# Mutations in an antibody Fv directed at the MSP domain of D2007.2

The starting design was an antibody Fv with no reliably defined position on its target, the MSP domain of the uncharacterized Caenorhabditis elegans protein D2007.2. Nothing was measured experimentally; all structures and effects on binding were computed.

Target sequence: GVTVIPRVARFSIEGGLSTHTLMNHSDNRIAVKITCSDNNMYRVTPVYATVEPGQSLPLHIARITSDLIKRDRLCVNILEADGNKEAREIFKKNANTRAPASINMALEA

Starting design: VH: QVQLVQSGAEVKKPGASVKVSCKAFGYTFTDYNMHWVRQAPGQGLEWVGWINPDNGDTKYAQKFQGRVTMTRDTSISTAYMELSRLRSDDTAVYYCARDLDDNSGHDLDVWGQGTMVTVSS VL: DIQMTQSPSSVSASVGDRVTIACRASQDILILLNWYQQRPGKAPQLLIYAASYLESGVPSRFSGSGSGTDFTLTINSLQPEDFATYYCQQDNFQGATFGGGTKLEIK

Computed backbone of the complex, before any changes:
């Protein structure tokens, strides 16, 4: 399967960076797309990526300075990737035909 | 094959308005914000603003607030930038650029070819 | 608003050289910094996003680093097609700001 560690990103109202690792334990190349419940508060890098079997991907989450305290989440969306196609293309071409697997991550301030 | 194609060069007098178009090909137009960036001859890049083509929301650089209007027509996948009360220092190449803003910030990955707007008396 | 300062404003170099271009933000922008290449007469092209991530199709001789206020773009082993102007650009969630550019010229 696929795991993300840690699955919780904690921030102060000062904001900052949180670093996470996505690990592809499966036998298949995967494409990932990361979506967020508040794109005005958080930035995620990368948003799209492919991960080879047995490889890992660093994820960075940035939060702006803000006094607004609320809970948010990221969804790590996962599809099998075939060939050398880029993740954006895989997700766009399959938007209405394949349901991705997902991992939810908590964003807490 | 993702491509942005802009309208042709314009020559305008001071005080006039110009409307530049940007037609999107090869992707779902409403999924990505569209930015406008200008470049005066021999100068650097200057951000003008963005539009969300799904809902029509805009954000403009303070310098252009009150003179710029960004619109779109989703039926023809086309974004527009209109700049009014033109001055000679508005002479520039105006670019549209697609934003990858699915949480990666304002990453302008695909640019139009540019539209030269010349303002002269 | 955030000010972006690039240095140097121009640099002369030879094919095969290593070049480093700096960008400084007037306040902390975390890693929210992009780099663009503009060849003469062409539209800009995205090279690097989020300080260090290469855009698809960008040669590995390009790299970016930095966080906070100080960022660098490095080009290892310059090629003829690398002679262009380079811009940094910040993302502050309210808009974008470009640096003044660095023109890389062939010696």
């Amino acid at each position: 399967g696929v795991t993300v560690i840690p699955r919780v990103a904690r921030f102060s109202i000062e904001g900052g960076l949180s670093t996470h690792t996505l690990m592809n334990h499966s036998d298949n190349r995967i494409a990932v797309k990361i979506t967020c419940s508040d794109n005005n508060m958080y930035r995620v890098t990368p948003v799209y990526a492919t991960v080879e079997p047995g490889q890992s991907l660093p994820l960075h989450i940035a939060r702006i300075t803000s006094d607004l305290i609320k809970r948010d989440r990221l969804c790590v969306n996962i599809l099998e990737a075939d060939g050398n196609k880029e993740a954006r293309e895989i997700f766009k071409k399959n938007a209405n035909t394949r349901a991705p697997a997902s991992i939810n991550m908590a964003l807490e301030a | 094959q993702v491509q942005l194609v802009q309208s042709g060069a314009e020559v305008k007098k001071p005080g006039a308005s110009v409307k530049v178009s940007c037609k999107a090909f090869g992707y779902t137009f409403t999924d990505y914000n569209m930015h406008w960036v200008r470049q005066a001859p021999g100068q650097g890049l200057e951000w003008v603003g963005w539009i969300n083509p799904d809902n029509g929301d805009t954000k403009y650089a303070q310098k252009f607030q009150g003179r710029v209007t960004m619109t779109r027509d989703t039926s023809i996948s086309t974004a527009y930038m209109e700049l009014s009360r033109l001055r000679s220092d508005d002479t520039a190449v105006y670019y549209c650029a697609r934003d990858l803003d699915d949480n990666s910030g304002h990453d302008l990955d695909v640019w139009g070819q540019g539209t030269m707007v010349t303002v002269s008396s | 608003d955030i000010q972006m300062t690039q240095s140097p404003s121009s640099v002369s170099a030879s094919v095969g050289d290593r070049v480093t271009i700096a960008c400084r933000a007037s306040q902390d922008i975390l890693i929210l910094l992009n780099w663009y290449q503009q060849r003469p007469g062409k539209a800009p092209q995205l090279l690097i996003y989020a300080a260090s991530y290469l855009e698809s199709g960008v040669p590995s001789r390009f790299s970016g680093s930095g966080s906070g206020t100080d960022f660098t773009l490095t080009i290892n082993s310059l090629q003829p097609e690398d002679f262009a102007t380079y811009y940094c650009q910040q993302d502050n969630f309210q808009g974008a700001t470009f640096g003044g550019g660095t023109k890389l010229e062939i010696k």

HC and LC denote the binder's heavy and light chains. Residues are numbered sequentially along each chain, not by an antibody scheme. Each variant was built on, and compared with, the best design so far, called the baseline.

(1) With LC I31→T in CDR-L1, the modelled complex seemed just as poorly bound as the baseline. Exchanging a branched hydrophobic side chain for a smaller, polar one left the Fv's placement unresolved, and isoleucine was retained.

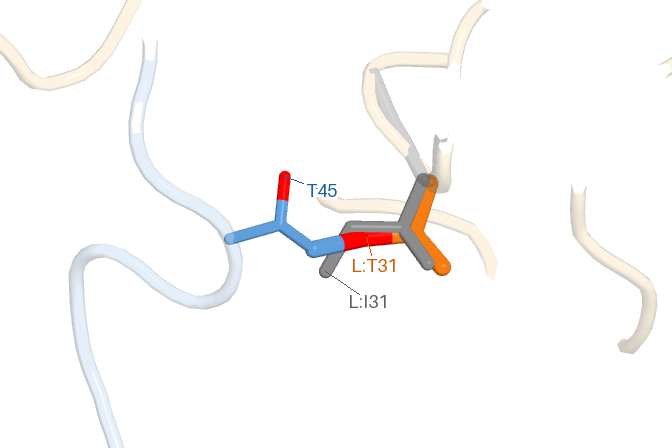
LC I31→T near target T45, with the old binder laid onto the new pose, the old side chain in gray, the new in orange and the target in blue. The close-ups each come from a single predicted structure, whose polar contacts are dashed; the text goes by what most predictions agree on, which may be fewer bonds.

(2) With HC D101→E installed in CDR-H3, the Fv was predicted to be a roughly equivalent binder. The mutation kept the negative charge and added a methylene of reach, but neither form docked reliably. It was not kept.

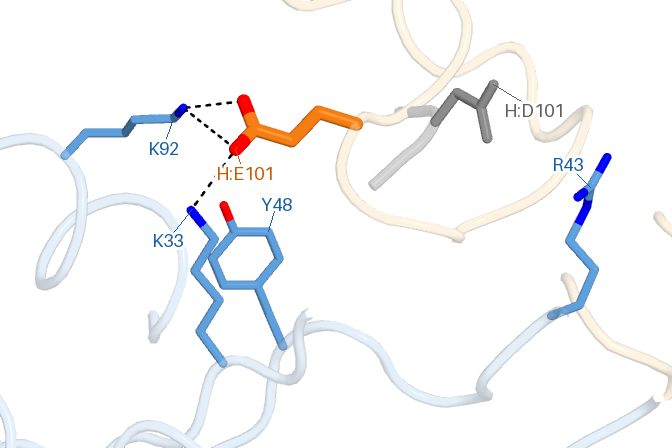
HC D101→E with target K33, R43, Y48 and K92.

(3) The HC G105→N variant was computed to bind as poorly as the baseline. Asparagine added a polar amide at a flexible point in CDR-H3 without producing a defined interface, so glycine stayed.

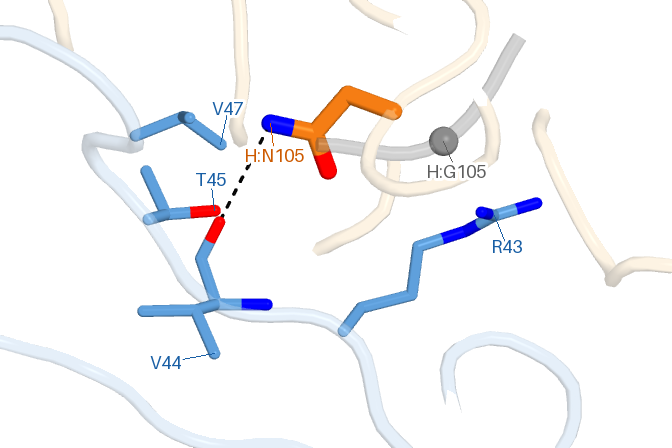
HC G105→N with target R43, V44, T45 and V47.

(4) Carrying HC D31→E in CDR-H1, the Fv was expected to be as weak a binder as the baseline. Lengthening this acidic side chain also left the binding mode uncertain, and the mutation was dropped.

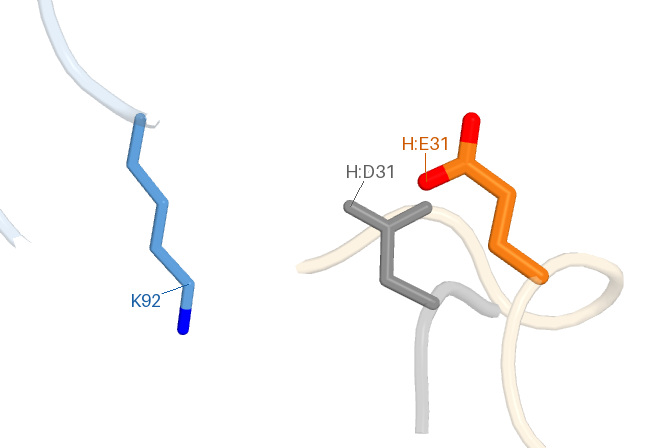
HC D31→E with target K92.

(5) With HC D102→E, S104→M and H106→T included, the Fv was predicted to outbind the baseline slightly. These CDR-H3 mutations lengthened an acid, replaced a small hydroxyl side chain with a flexible hydrophobic one, and exchanged an imidazole for a compact polar group. Placement remained uncertain, so the gain could not be traced to a contact or to any single mutation. All three were carried forward.

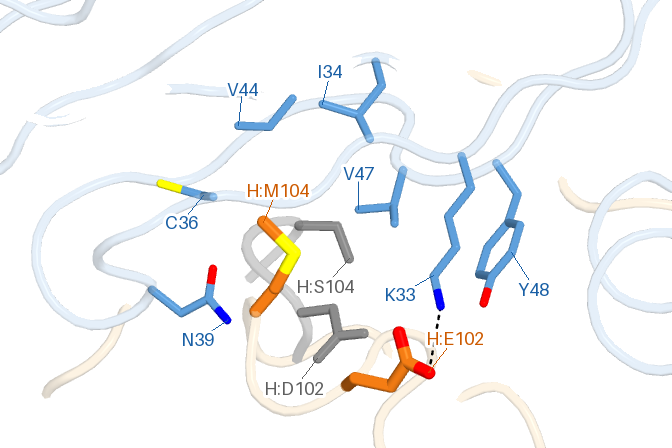
HC S104→M and D102→E with target residues including K33, N39, V47 and Y48, the old binder laid onto the new pose.

(6) With HC D101→I, the modelled complex seemed more loosely bound. A CDR-H3 carboxylate gave way to a hydrocarbon side chain, but there were no dependable contacts to explain the decline. The baseline was unchanged.

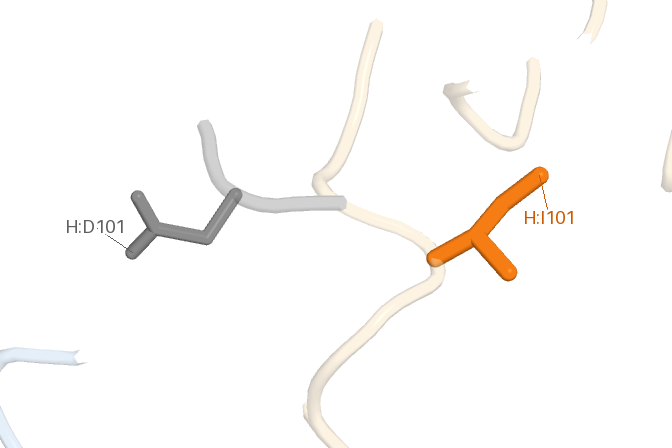
HC D101→I, the old binder laid onto the new pose, with no target residue close enough to be drawn.

(7) With LC Y53→E installed in CDR-L2, the Fv was predicted to be an inferior binder. Glutamate removed a broad aromatic surface and introduced a charge. Either could have mattered, since neither complex was well defined. Tyrosine was retained.

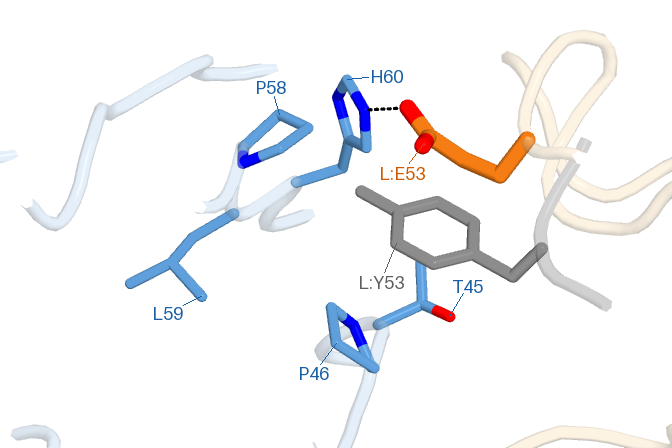
LC Y53→E with target T45, P46, P58, L59 and H60.

(8) The HC G105→P variant was computed to bind more weakly than the baseline. Proline restricts the backbone and removes its amide hydrogen, which may have denied CDR-H3 a useful conformation, although no reliable structure supported this inference. The mutation was discarded.

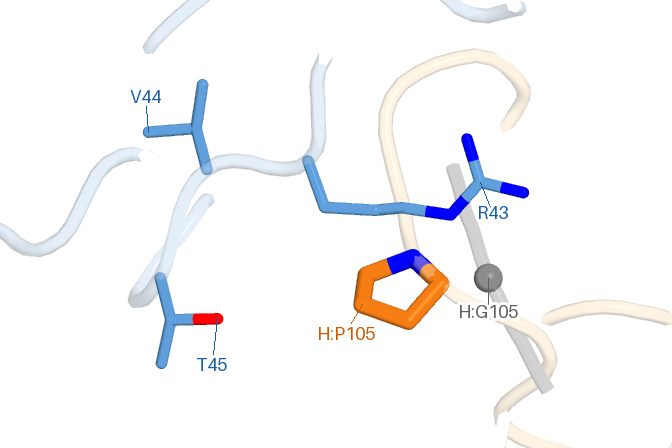
HC G105→P with target R43, V44 and T45.

(9) Carrying HC D101→E, the Fv was expected to be a weaker binder than the baseline. The same mutation had been about neutral in variant 2, suggesting that its effect depended on the neighbouring loop residues altered in variant 5. Contacts could not be assigned, and aspartate stayed.

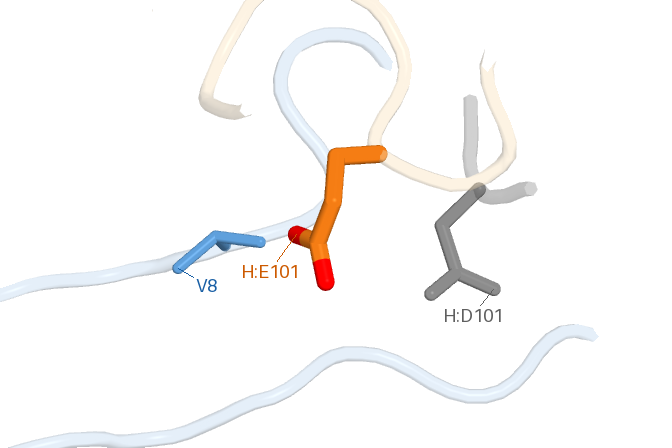
HC D101→E with target V8, the old binder laid onto the new pose.

(10) With LC Y53→H included, the Fv was predicted to underperform the baseline. Docking was still ambiguous, but together with variant 7 the result suggested that this position favored tyrosine's larger phenolic ring over smaller, more polar groups. Histidine was not adopted.

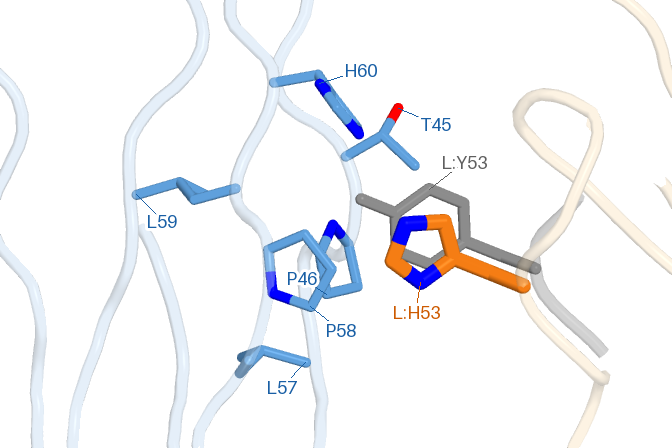
LC Y53→H with target residues including T45, P46, P58 and H60.

(11) With LC F93→Q in CDR-L3, the modelled complex seemed less tightly bound. Replacing a phenyl ring with an amide plausibly cost hydrophobic burial, though neither structure was certain enough to show where. Phenylalanine was retained.

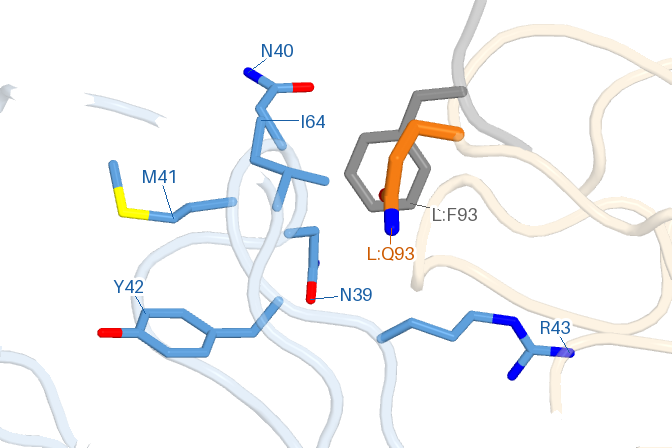
LC F93→Q with target N39, N40, M41, Y42, R43 and I64.

(12) With HC L100→K, HC D107→A and LC Q94→K installed, the Fv was predicted to be a superior binder. It now adopted a defined position on the target. In CDR-H3, HC K100 formed a backbone hydrogen bond with target R88, although this placed their positive charges close together. Neither HC A107 nor LC K94, in CDR-L3, made a persistent target contact. The gain may therefore have been partly indirect, through loop shape or overall charge, and no single mutation could be credited. All three entered the baseline.

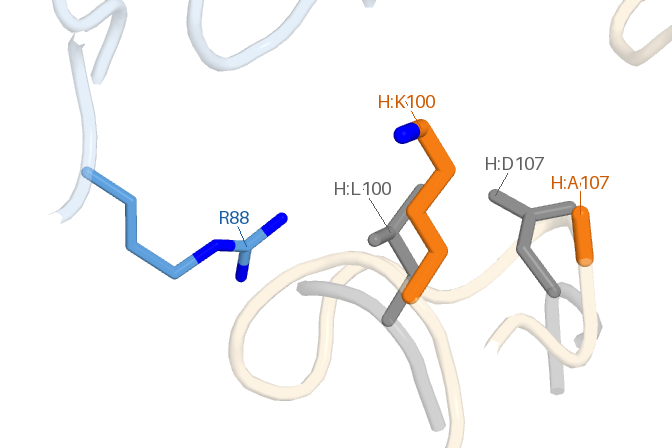
HC L100→K and D107→A with target R88.

(13) The HC Y32→D variant was computed to bind more strongly than the baseline. The CDR-H1 tyrosine had hydrogen-bonded to target R88, whereas aspartate formed a salt bridge with it. The like-charge approach between HC K100 and target R88 disappeared, as did a salt bridge from HC D101 to that arginine and a backbone hydrogen bond between HC M104 and target R43. Better charge pairing around target R88 apparently outweighed the lost bonds, and the mutation was kept.

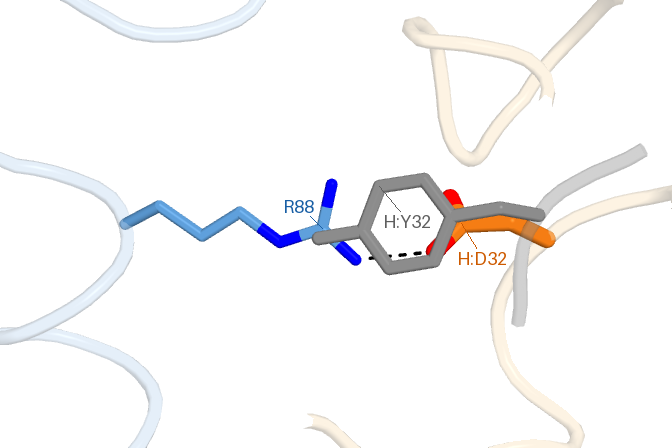
HC Y32→D with target R88.

(14) Carrying HC E102→D, HC M104→T and LC I29→V, the Fv was expected to be a weaker binder than the baseline. HC D102 preserved the glutamate's salt bridge to target K33, along with its hydrogen bond and packing with target Y48. HC M104 had rested against target N39, whereas threonine lay against target V47 and made a backbone hydrogen bond with target R43. LC residue 29, in CDR-L1, had no lasting target contact in either form, and LC L32 gained packing against target A62. These contacts did not account for the decline. The set was rejected.

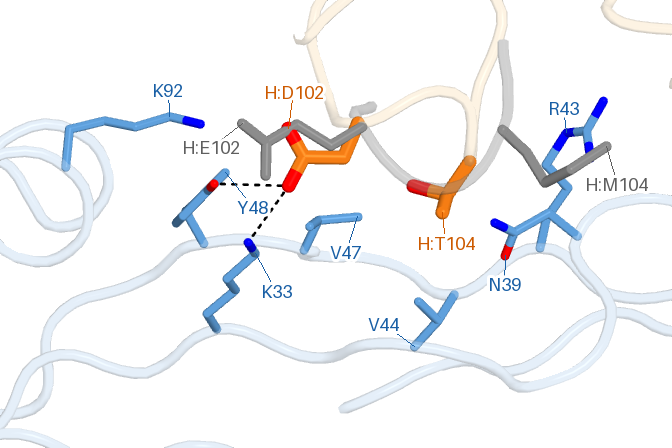
HC M104→T and E102→D with target residues including K33, N39, R43, V47 and Y48.

(15) With HC D101→Y, LC Y49→N and LC A50→K included, the Fv was predicted to fall far short of the baseline. The framework residue LC Y49 had packed against target T45, and the smaller asparagine lost that contact. LC residue 50, in CDR-L2, still touched target T45, but with a long, charged side chain in place of a methyl group. HC residue 101 stayed against target V47. Elsewhere, packing was lost between HC E102 and target Y48 and between LC I31 and target H60. Target K92 gained packing from HC D31 and a salt bridge from HC E102, and LC L30 reached target L17, without compensating. A poorer fit around target T45 was a plausible cause, but the mutations were not separated. None was kept.

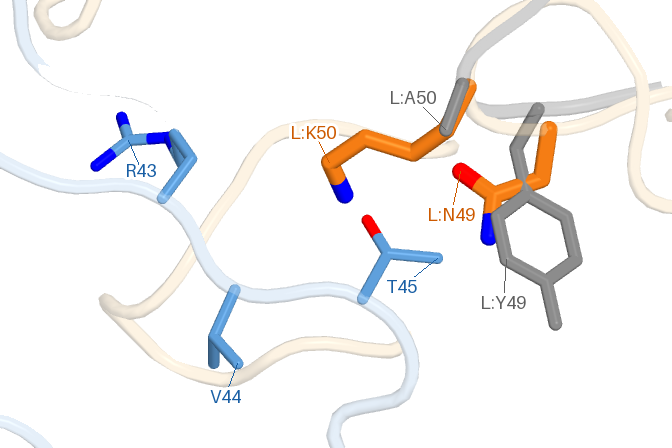
LC A50→K and Y49→N with target R43, V44 and T45.

(16) With LC L30→H, Y53→T and F93→W, the modelled complex seemed far more loosely bound. In the baseline, LC L30 of CDR-L1 lay against target G16 and A62. LC Y53 packed against target T45 and H60 and hydrogen-bonded to the latter, while LC F93 sat among target N40, M41, Y42, R43 and I64. The variant no longer docked reliably. A more polar residue at LC 30, the missing ring at LC 53 or the bulkier ring at LC 93 could each have disrupted the fit. All three were discarded.

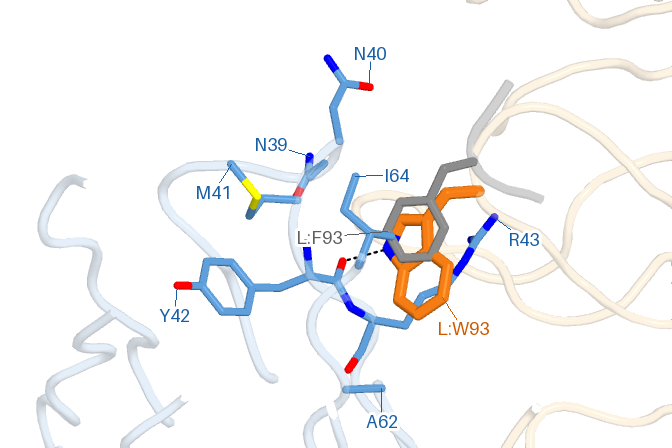
LC F93→W with target residues including N40, M41, Y42, R43 and I64.

(17) With HC G105→S installed, the Fv was predicted to be a superior binder. Serine, like glycine, only grazed target R43, so local contacts did not explain the gain. A hydrogen bond appeared elsewhere, between LC S56 of CDR-L2 and target E86. Serine may have subtly adjusted the loop or the seating of the Fv in a way that the larger asparagine and rigid proline had not, though those were tested on earlier baselines. It was carried forward.

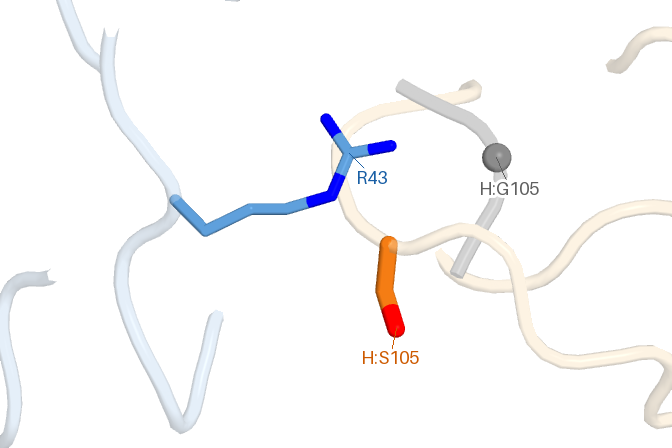
HC G105→S with target R43, the old binder laid onto the new pose.

(18) The HC M104→G variant was computed to bind slightly more strongly than the baseline. Methionine's packing against target N39 and V47 gave way to a backbone hydrogen bond with target R43, and HC E102 gained packing and a salt bridge with target R88. Threonine had also made a backbone bond to target R43 in variant 14, so that bond alone did not guarantee a gain. Glycine's flexibility may have helped the loop position HC E102. The mutation was kept.

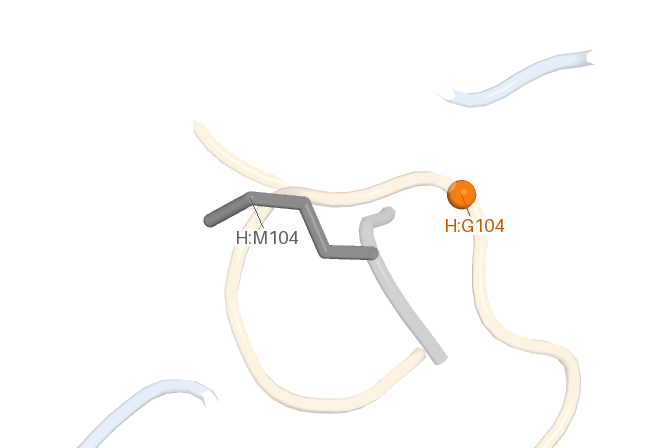
HC M104→G, the old binder laid onto the new pose, with no target residue near enough to be drawn.

Variant 18 was the best design overall and was predicted to bind far better than the start, with an interface modelled at moderate confidence. It carried HC Y32→D, L100→K, D102→E, S104→G, G105→S, H106→T and D107→A, together with LC Q94→K.

Final design: VH: QVQLVQSGAEVKKPGASVKVSCKAFGYTFTDDNMHWVRQAPGQGLEWVGWINPDNGDTKYAQKFQGRVTMTRDTSISTAYMELSRLRSDDTAVYYCARDKDENGSTALDVWGQGTMVTVSS VL: DIQMTQSPSSVSASVGDRVTIACRASQDILILLNWYQQRPGKAPQLLIYAASYLESGVPSRFSGSGSGTDFTLTINSLQPEDFATYYCQQDNFKGATFGGGTKLEIK

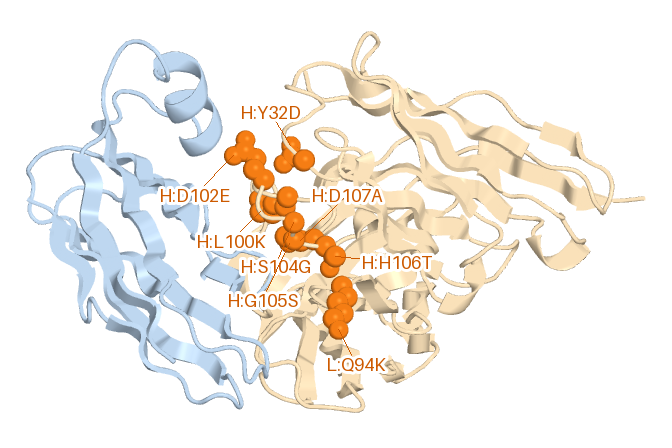
The final complex, with the target in pale blue, the binder in pale orange and side chains that differ from the start as orange spheres.

On the heavy chain, the predictions favored acidic side chains facing the target's basic residues. HC D32 paired with target R88, HC D31 with target K92, and HC E102 with target K33, R88 and K92 while also engaging target Y48. Of these, HC D32 had the clearest support from a single mutation. Aspartate was preferred to isoleucine or, in the altered loop, glutamate at HC 101, beside target V47. Small residues suited HC 104 and 105, where the loop met target R43 through backbone hydrogen bonds at HC N103 and G104 and packing at HC S105. HC R98 remained near target R88, a possible source of repulsion.

On the light chain, the predictions favored keeping the original, largely hydrophobic contacts: aliphatic LC L30 and I31 against target G16, L17, H60 and A62; LC Y49, A50 and Y53 around target T45; and LC F93 against target residues 40 to 43 and I64. LC L32 packed against target R43, and LC D91 formed a salt bridge with it. The changes to avoid, by these predictions, were proline at HC 105, smaller polar replacements for LC Y53 or F93, and combined changes of size and polarity across this packing surface.